Interviewer: The target is competence protein ComFB from Syntrophomonadaceae: MEYKLCNIAEQLVWQEIDNVLEQKPDACGCDKCRADIAAYALNKVKPQYVVSRKGEVFARTQSLENSFRVGLLVAITEAVEIVTAYPRHE

The starting nanobody, numbered sequentially, is: EVQLQASGGGFVQPGGSLRLSCAASGSLSSIKAVGWFRQAPGKEREFVSAIILSGIELSYYADSVKGRFTISRDNSKNTVYLQMNSLRAEDTATYYCAPITAQPYDLDDLYWGQGTQVTVSS

Predicted starting complex, target first:
């Protein structure tokens, strides 16, 4: 079984973007805008790199501290405001 | 700059209720999120609940308090509340509130005062 280096914050960010976008009807939810939001938010938070076997990343994501999850949501909220103001979709 | 102060603790019997307050020295609008934490003697500080204050309304709870605790805010009073119902002995702790940001915390910057004692006993 191969091991891989993973930033488990990347798994979490996708889950949390939907929570924020549901409360922002003026925000664009297209694939490009969602990717821009994720990139902005992930660059604002501390990376959460782990070494894990394939299939184990989801369980490790569940072990993240709740305060980190809230901080990531703050970053996502900021990203949505920026991307909504300056969308880069085609 | 804006400081948060927890208050409202006290003694209560198991099954009882208590409401904690987290008062801001300035406007809550400058704070992106507020978290409640607690620490019992000899234990590490643990997350209890948090509320997002900027642009959306989302609340988070530790599994041990879900369904019993409710976090809310009152912008007119610059205060975040933690309503604690169905209290148990294991909820006994000093409770603290602090801002939560996206960037890493410096432990020295988490100096938020004394906290407020909650004691649940018969």
């Amino acid at each position: 079984m191969e091991y891989k280096l993973c930033n488990i914050a990347e798994q979490l960010v996708w889950q949390e973007i939907d929570n924020v976008l549901e409360q922002k009807p003026d925000a664009c939810g297209c694939d490009k805008c969602r990717a821009d939001i994720a990139a902005y938010a992930l660059n604002k938070v501390k990376p959460q790199y782990v070494v894990s076997r394939k299939g184990e990343v989801f369980a490790r994501t569940q072990s993240l501290e709740n305060s980190f999850r809230v901080g990531l949501l703050v970053a996502i909220t900021e990203a949505v405001e920026i991307v909504t103001a300056y969308p880069r979709h085609e | 700059e804006v400081q948060l102060q927890a208050s409202g603790g006290g003694f209560v019997q198991p099954g009882g209720s208590l409401r904690l307050s987290c008062a801001a020295s300035g406007s809550l609008s400058s704070i992106k999120a507020v978290g409640w934490f607690r620490q019992a003697p000899g234990k590490e500080r643990e997350f209890v609940s948090a509320i997002i204050l900027s642009g959306i309304e989302l609340s988070y709870y530790a599994d041990s308090v879900k369904g019993r605790f409710t976090i809310s805010r009152d912008n007119s009073k610059n205060t975040v509340y933690l309503q604690m119902n169905s209290l148990r002995a294991e909820d006994t702790a000093t409770y603290y509130c602090a801002p939560i940001t996206a960037q890493p915390y410096d432990l020295d910057d988490l100096y938020w005062g004394q906290g407020t004692q909650v004691t649940v006993s018969s």

Designer: All structures and binding effects here are model predictions, and experiments might show otherwise.

Interviewer: Take the nanobody's Leu58 to Asp with Thr101 to Gly. Is predicted binding up, down or flat?

Designer: Flat. In CDR2, Asp58 trades contact with target Leu73 for a salt bridge to target Lys24, and the pose shifts. Thr101 had little contact to lose. Neither substitution is kept.

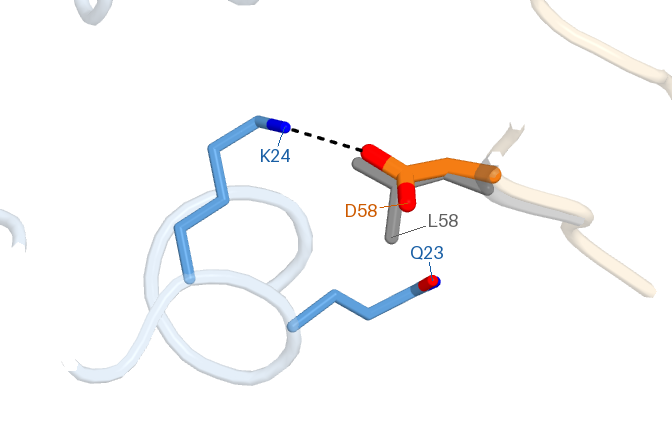
Leu58 to Asp near target Gln23 and Lys24, with the old side chain gray, the new orange and target residues blue. In every panel, a dashed line is a polar contact in that particular model; the text counts only contacts that most of the models share.

Interviewer: Is Gly55 to Arg with Ile56 to Tyr worth pursuing?

Designer: No, predicted binding is worse. Arg55 finds no steady partner. Tyr56 hydrogen-bonds to target Asp26 but gives up isoleucine's contacts with target Val20 and Gln23, perhaps a poor trade.

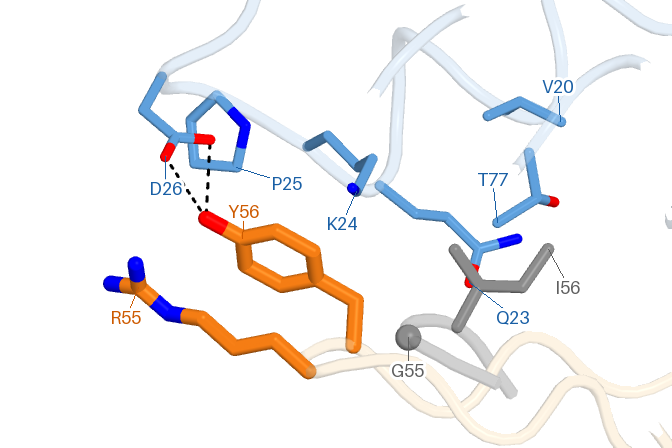
Gly55 to Arg and Ile56 to Tyr near target Val20, Lys24 and Asp26.

Interviewer: Might Ser54 to Ala with Gly55 to Asn bind more poorly?

Designer: No, similar binding is expected. Both positions only graze the target before and after, so the starting design stands.

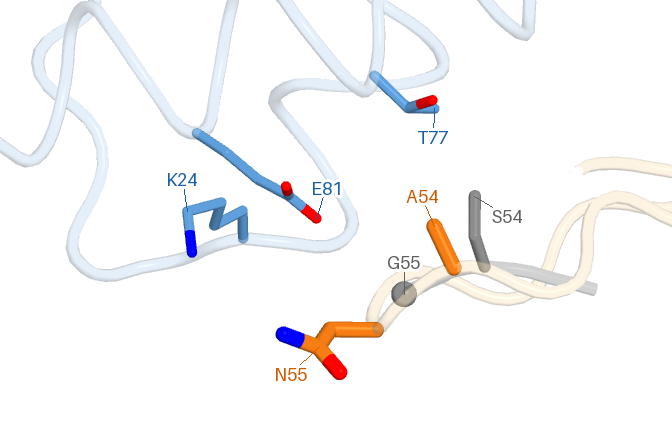
Ser54 to Ala and Gly55 to Asn near target Thr77 and Glu81.

Interviewer: Which way does the prediction move for Ala33 to Val with Leu58 to Gly?

Designer: Far down, and the variant cannot be placed reliably on the target. Glycine removes the side chain resting against target Gln23 and Leu73, while valine adds bulk in CDR1 near target Val70 and Val74. Either could be responsible.

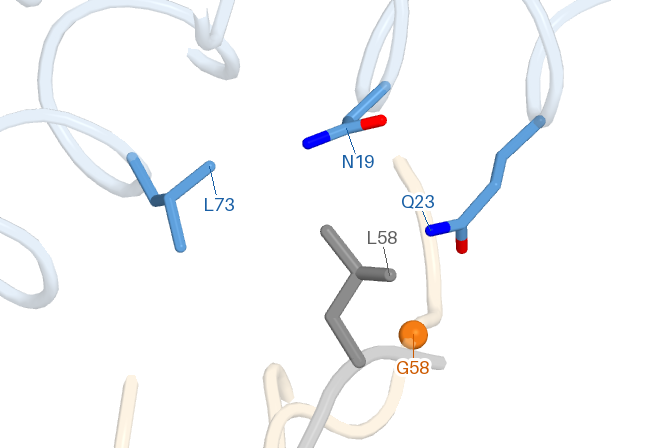
Leu58 to Gly near target Gln23 and Leu73.

Interviewer: Does Gly55 to Ser with Leu110 to Phe merit pursuing?

Designer: Yes, it is predicted to bind better and becomes the best design so far. Gly55 only brushed target Lys24, whereas serine's hydroxyl can hydrogen-bond to target Glu81. The binder's Ile56 and Leu58 also reach target Val80 and Val20, respectively. Position 110 has no steady contact either way, though an indirect effect is possible.

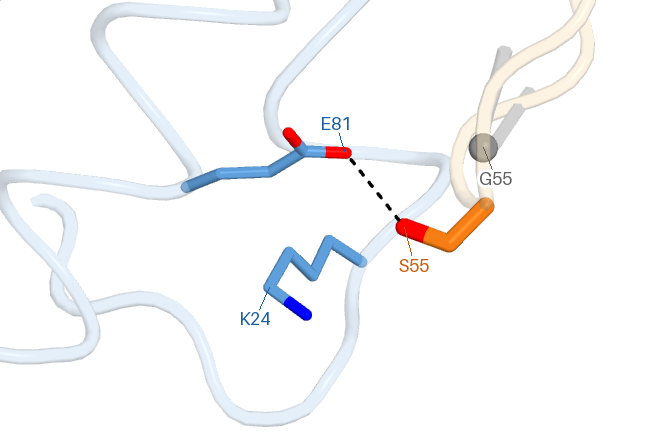
Gly55 to Ser near target Lys24 and Glu81.

Interviewer: Would you expect poorer binding from Ser55 to Gln with Ile100 to Leu?

Designer: No, it should be similar. Gln55 still bonds to target Glu81, through backbone, and Leu100 in CDR3 preserves the hydrophobic contact with target Val70. Neither is kept.

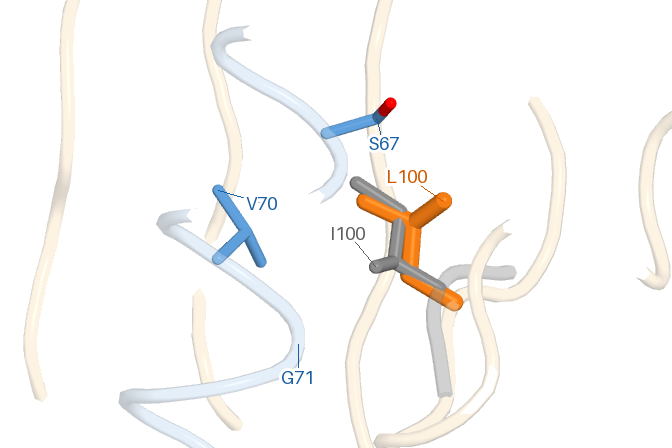
Ile100 to Leu near target Val70.

Interviewer: And Ser54 to Gln with Ile100 to Leu: up, down or flat?

Designer: Flat in the prediction, so neither stays. The longer Gln54 reaches target Thr77 and hydrogen-bonds to target Val74's backbone. But the binder's Ile52 and Ile56 lose hydrophobic contacts, possibly offsetting that.

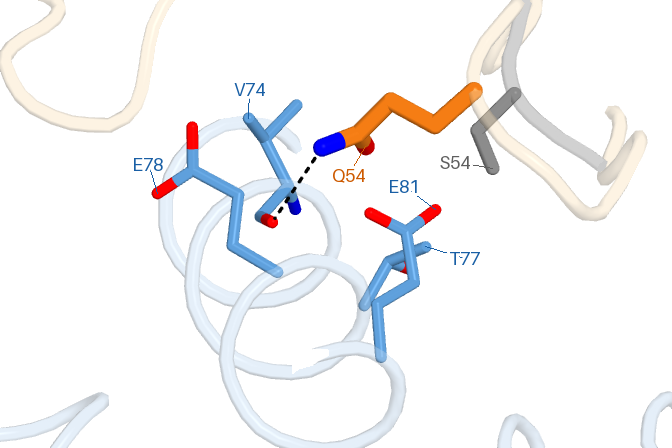
Ser54 to Gln near target Val74 and Thr77.

Interviewer: Is Ser55 to Phe with Ile100 to Thr worth taking further?

Designer: No, predicted binding is far worse. Phe55 spreads over target Lys24, Thr77, Val80 and Glu81, but the hydrogen bond goes, and the binder's Ile56 and Leu58 lose contacts. The smaller, polar Thr100 hardly reaches target Val70. Both changes could hurt.

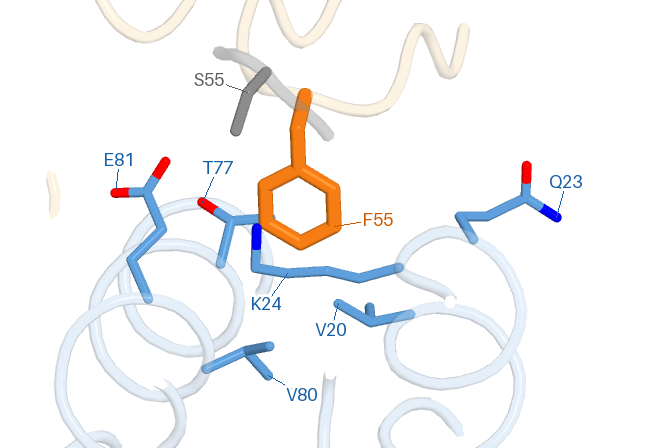
Ser55 to Phe near target Lys24, Val80 and Glu81.

Interviewer: Might Glu57 to Lys with Pro104 to Asn weaken binding?

Designer: No, it should bind better, and it is now the best design so far. Lys57 only skims target Gln23, and Asn104 loses proline's contact with target Phe68. The gains lie nearby: the binder's Ala102 meets target Lys44, and its Tyr105 contacts target Leu64 and hydrogen-bonds to target Gln48. Removing proline may let CDR3 settle differently, though neither substitution is isolated.

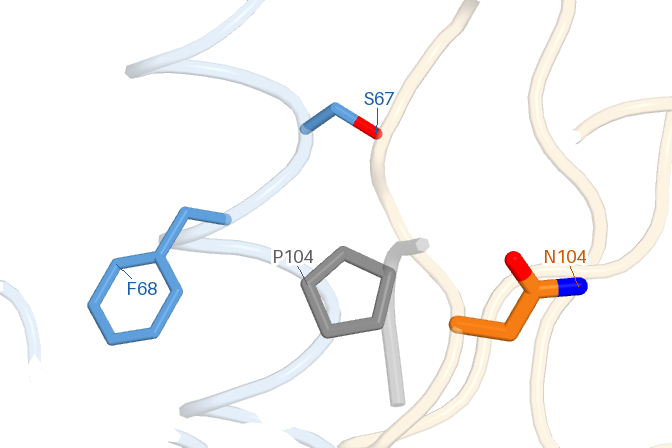
Pro104 to Asn near target Ser67 and Phe68.

Interviewer: Where does Thr101 to Ser with Gln103 to Glu send predicted binding?

Designer: It stays flat, and neither is kept. Glu103 exchanges a hydrogen bond with target Lys44's backbone for a salt bridge to its side chain, apparently an even trade. Position 101 still just grazes target Gly71.

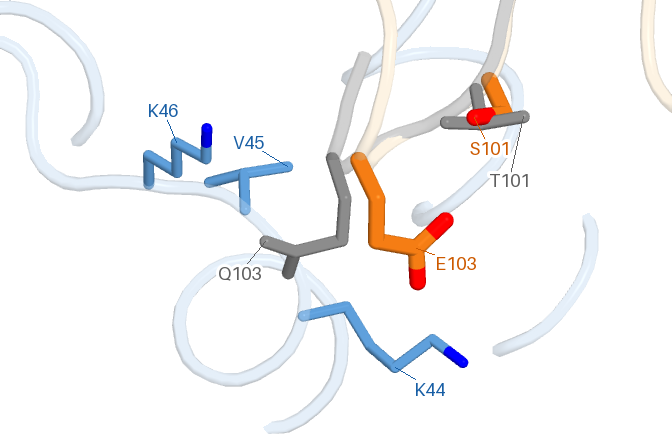
Thr101 to Ser and Gln103 to Glu, with target Lys44, Val45 and Lys46.

Interviewer: Is Thr101 to Ser with Leu107 to Pro worth pursuing?

Designer: Yes, predicted binding improves, making this the best design so far. Leu107 touched target Ser63, while proline's compact ring also fits against target Leu64 and Ser67. In the binder's framework, Phe37 gains target Ser67, and Phe47's backbone hydrogen bond moves from target Ser63 to Gln62. Ser101's contact is unchanged, so proline is the likelier contributor.

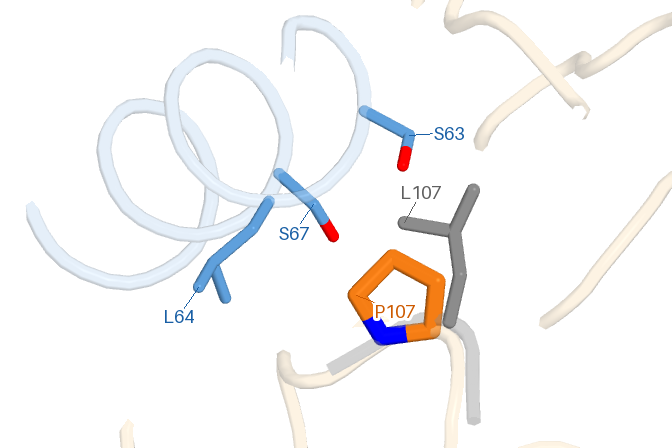
Leu107 to Pro near target Ser63, Leu64 and Ser67.

Interviewer: Could Lys32 to Ala with Ala50 to Arg bind more poorly?

Designer: Yes, far poorer binding is expected. Alanine loses Lys32's salt bridge to target Glu78 and most of its contact with target Val74. Arg50 puts a bulky charge against hydrophobic target Val70, and framework contacts fall away. Either substitution might explain the drop.

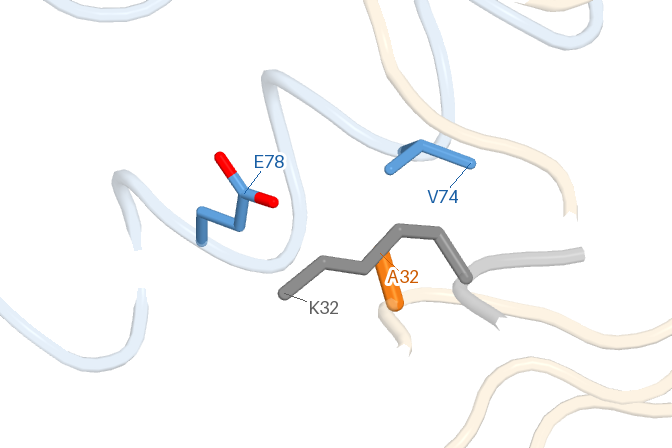
Lys32 to Ala near target Val74 and Glu78.

Interviewer: Is the prediction up, down or flat for Ile52 to Val with Phe110 to His?

Designer: Down. The shorter Val52 keeps target Val74 but loses target Leu73, plausibly weakening hydrophobic packing. His110 loses phenylalanine's faint contact with target Ser67, and the framework contacts rearrange, so the cause is uncertain.

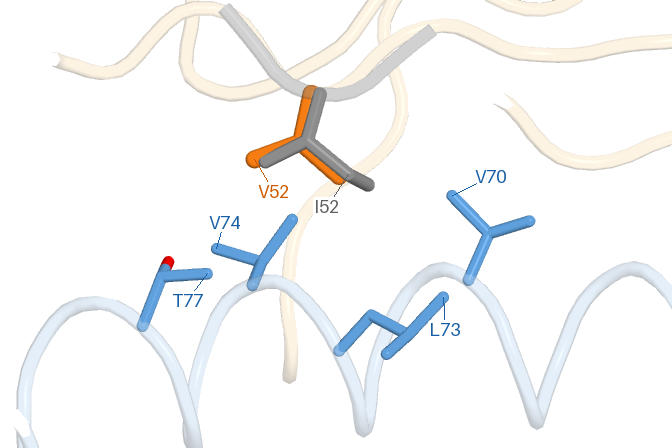
Ile52 to Val near target Leu73 and Val74.

Interviewer: Is Ile52 to Leu with Lys57 to Arg worth keeping?

Designer: Not for binding, which is predicted to be about unchanged. Leu52 holds target Leu73 and trades target Val74 for Thr77, suggesting that either larger aliphatic side chain serves. Arg57, like lysine, only brushes target Gln23.

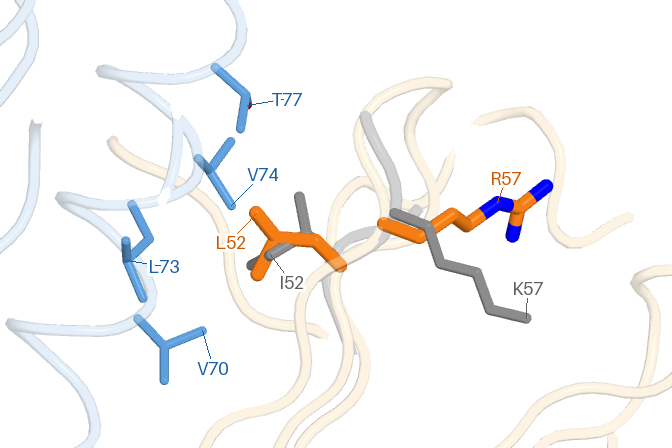
Ile52 to Leu and Lys57 to Arg, with target Leu73, Val74 and Thr77.

Interviewer: Might Leu58 to Glu with Ile100 to Gln bind less well?

Designer: Yes, much poorer binding is expected. Glu58 gives up target Val20 for a salt bridge to target Lys24. Gln100 retains target Val70 and hydrogen-bonds to target Gly71's backbone, but brings a polar group to a hydrophobic patch. The pose shifts and framework contacts change. Since Asp58 was tolerated in an earlier design, an acid there may not be the whole explanation.

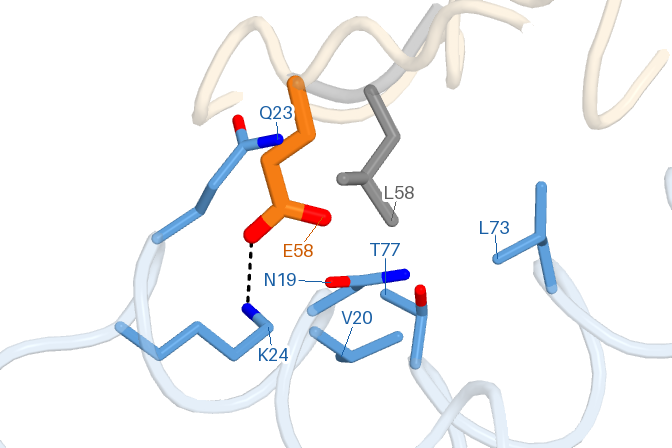
Leu58 to Glu near target Val20, Gln23 and Lys24.

Interviewer: Which way does predicted binding go with Gln103 to Glu and Pro107 to Glu?

Designer: Down. Glu103 again pairs with target Lys44. Glu107 hydrogen-bonds to target Ser67 but loses proline's fit against target Ser63 and Leu64. Glu103 appeared harmless earlier, so losing proline is the likelier cause.

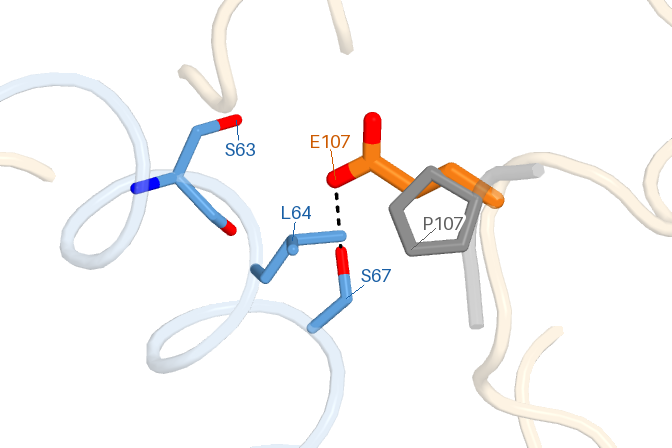
Pro107 to Glu near target Ser63, Leu64 and Ser67.

Interviewer: Which design comes out best overall?

Designer: The one carrying Gly55 to Ser, Glu57 to Lys, Thr101 to Ser, Pro104 to Asn, Leu107 to Pro and Leu110 to Phe. It is predicted to bind far better than the start, with a confidently modelled interface: EVQLQASGGGFVQPGGSLRLSCAASGSLSSIKAVGWFRQAPGKEREFVSAIILSSIKLSYYADSVKGRFTISRDNSKNTVYLQMNSLRAEDTATYYCAPISAQNYDPDDFYWGQGTQVTVSS

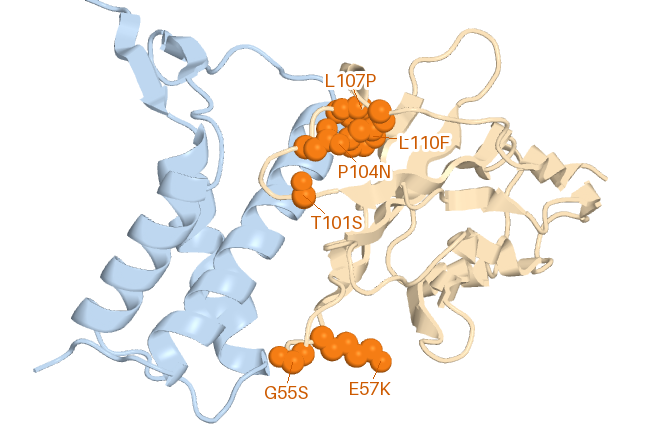
The final complex, with the target pale blue, the binder pale orange and substituted side chains as orange spheres.

Interviewer: What does this target want from a binder?

Designer: The predictions favor hydrophobic cover for the target's helical Val70, Leu73 and Val74: a small Ala50, with isoleucine or leucine at binder positions 52 and 100. The binder's Ile56 and Leu58 extend that cover to target Val20. At the edge, they favor Lys32 opposite target Glu78 and a polar residue such as Ser55 beside target Glu81.

Along the target stretch from Gln62 to Arg69, they favor the framework aromatics Phe37, Phe47 and Tyr60, with CDR3's Tyr105 and a compact Pro107.

With substitutions always paired, individual blame is tentative. Still, the predictions argue against very bulky residues at binder positions 50, 55 and 56, shrinking 32, 52 or 58, and polar replacements at 100 or 107. No variant that adds a salt bridge is predicted to bind better.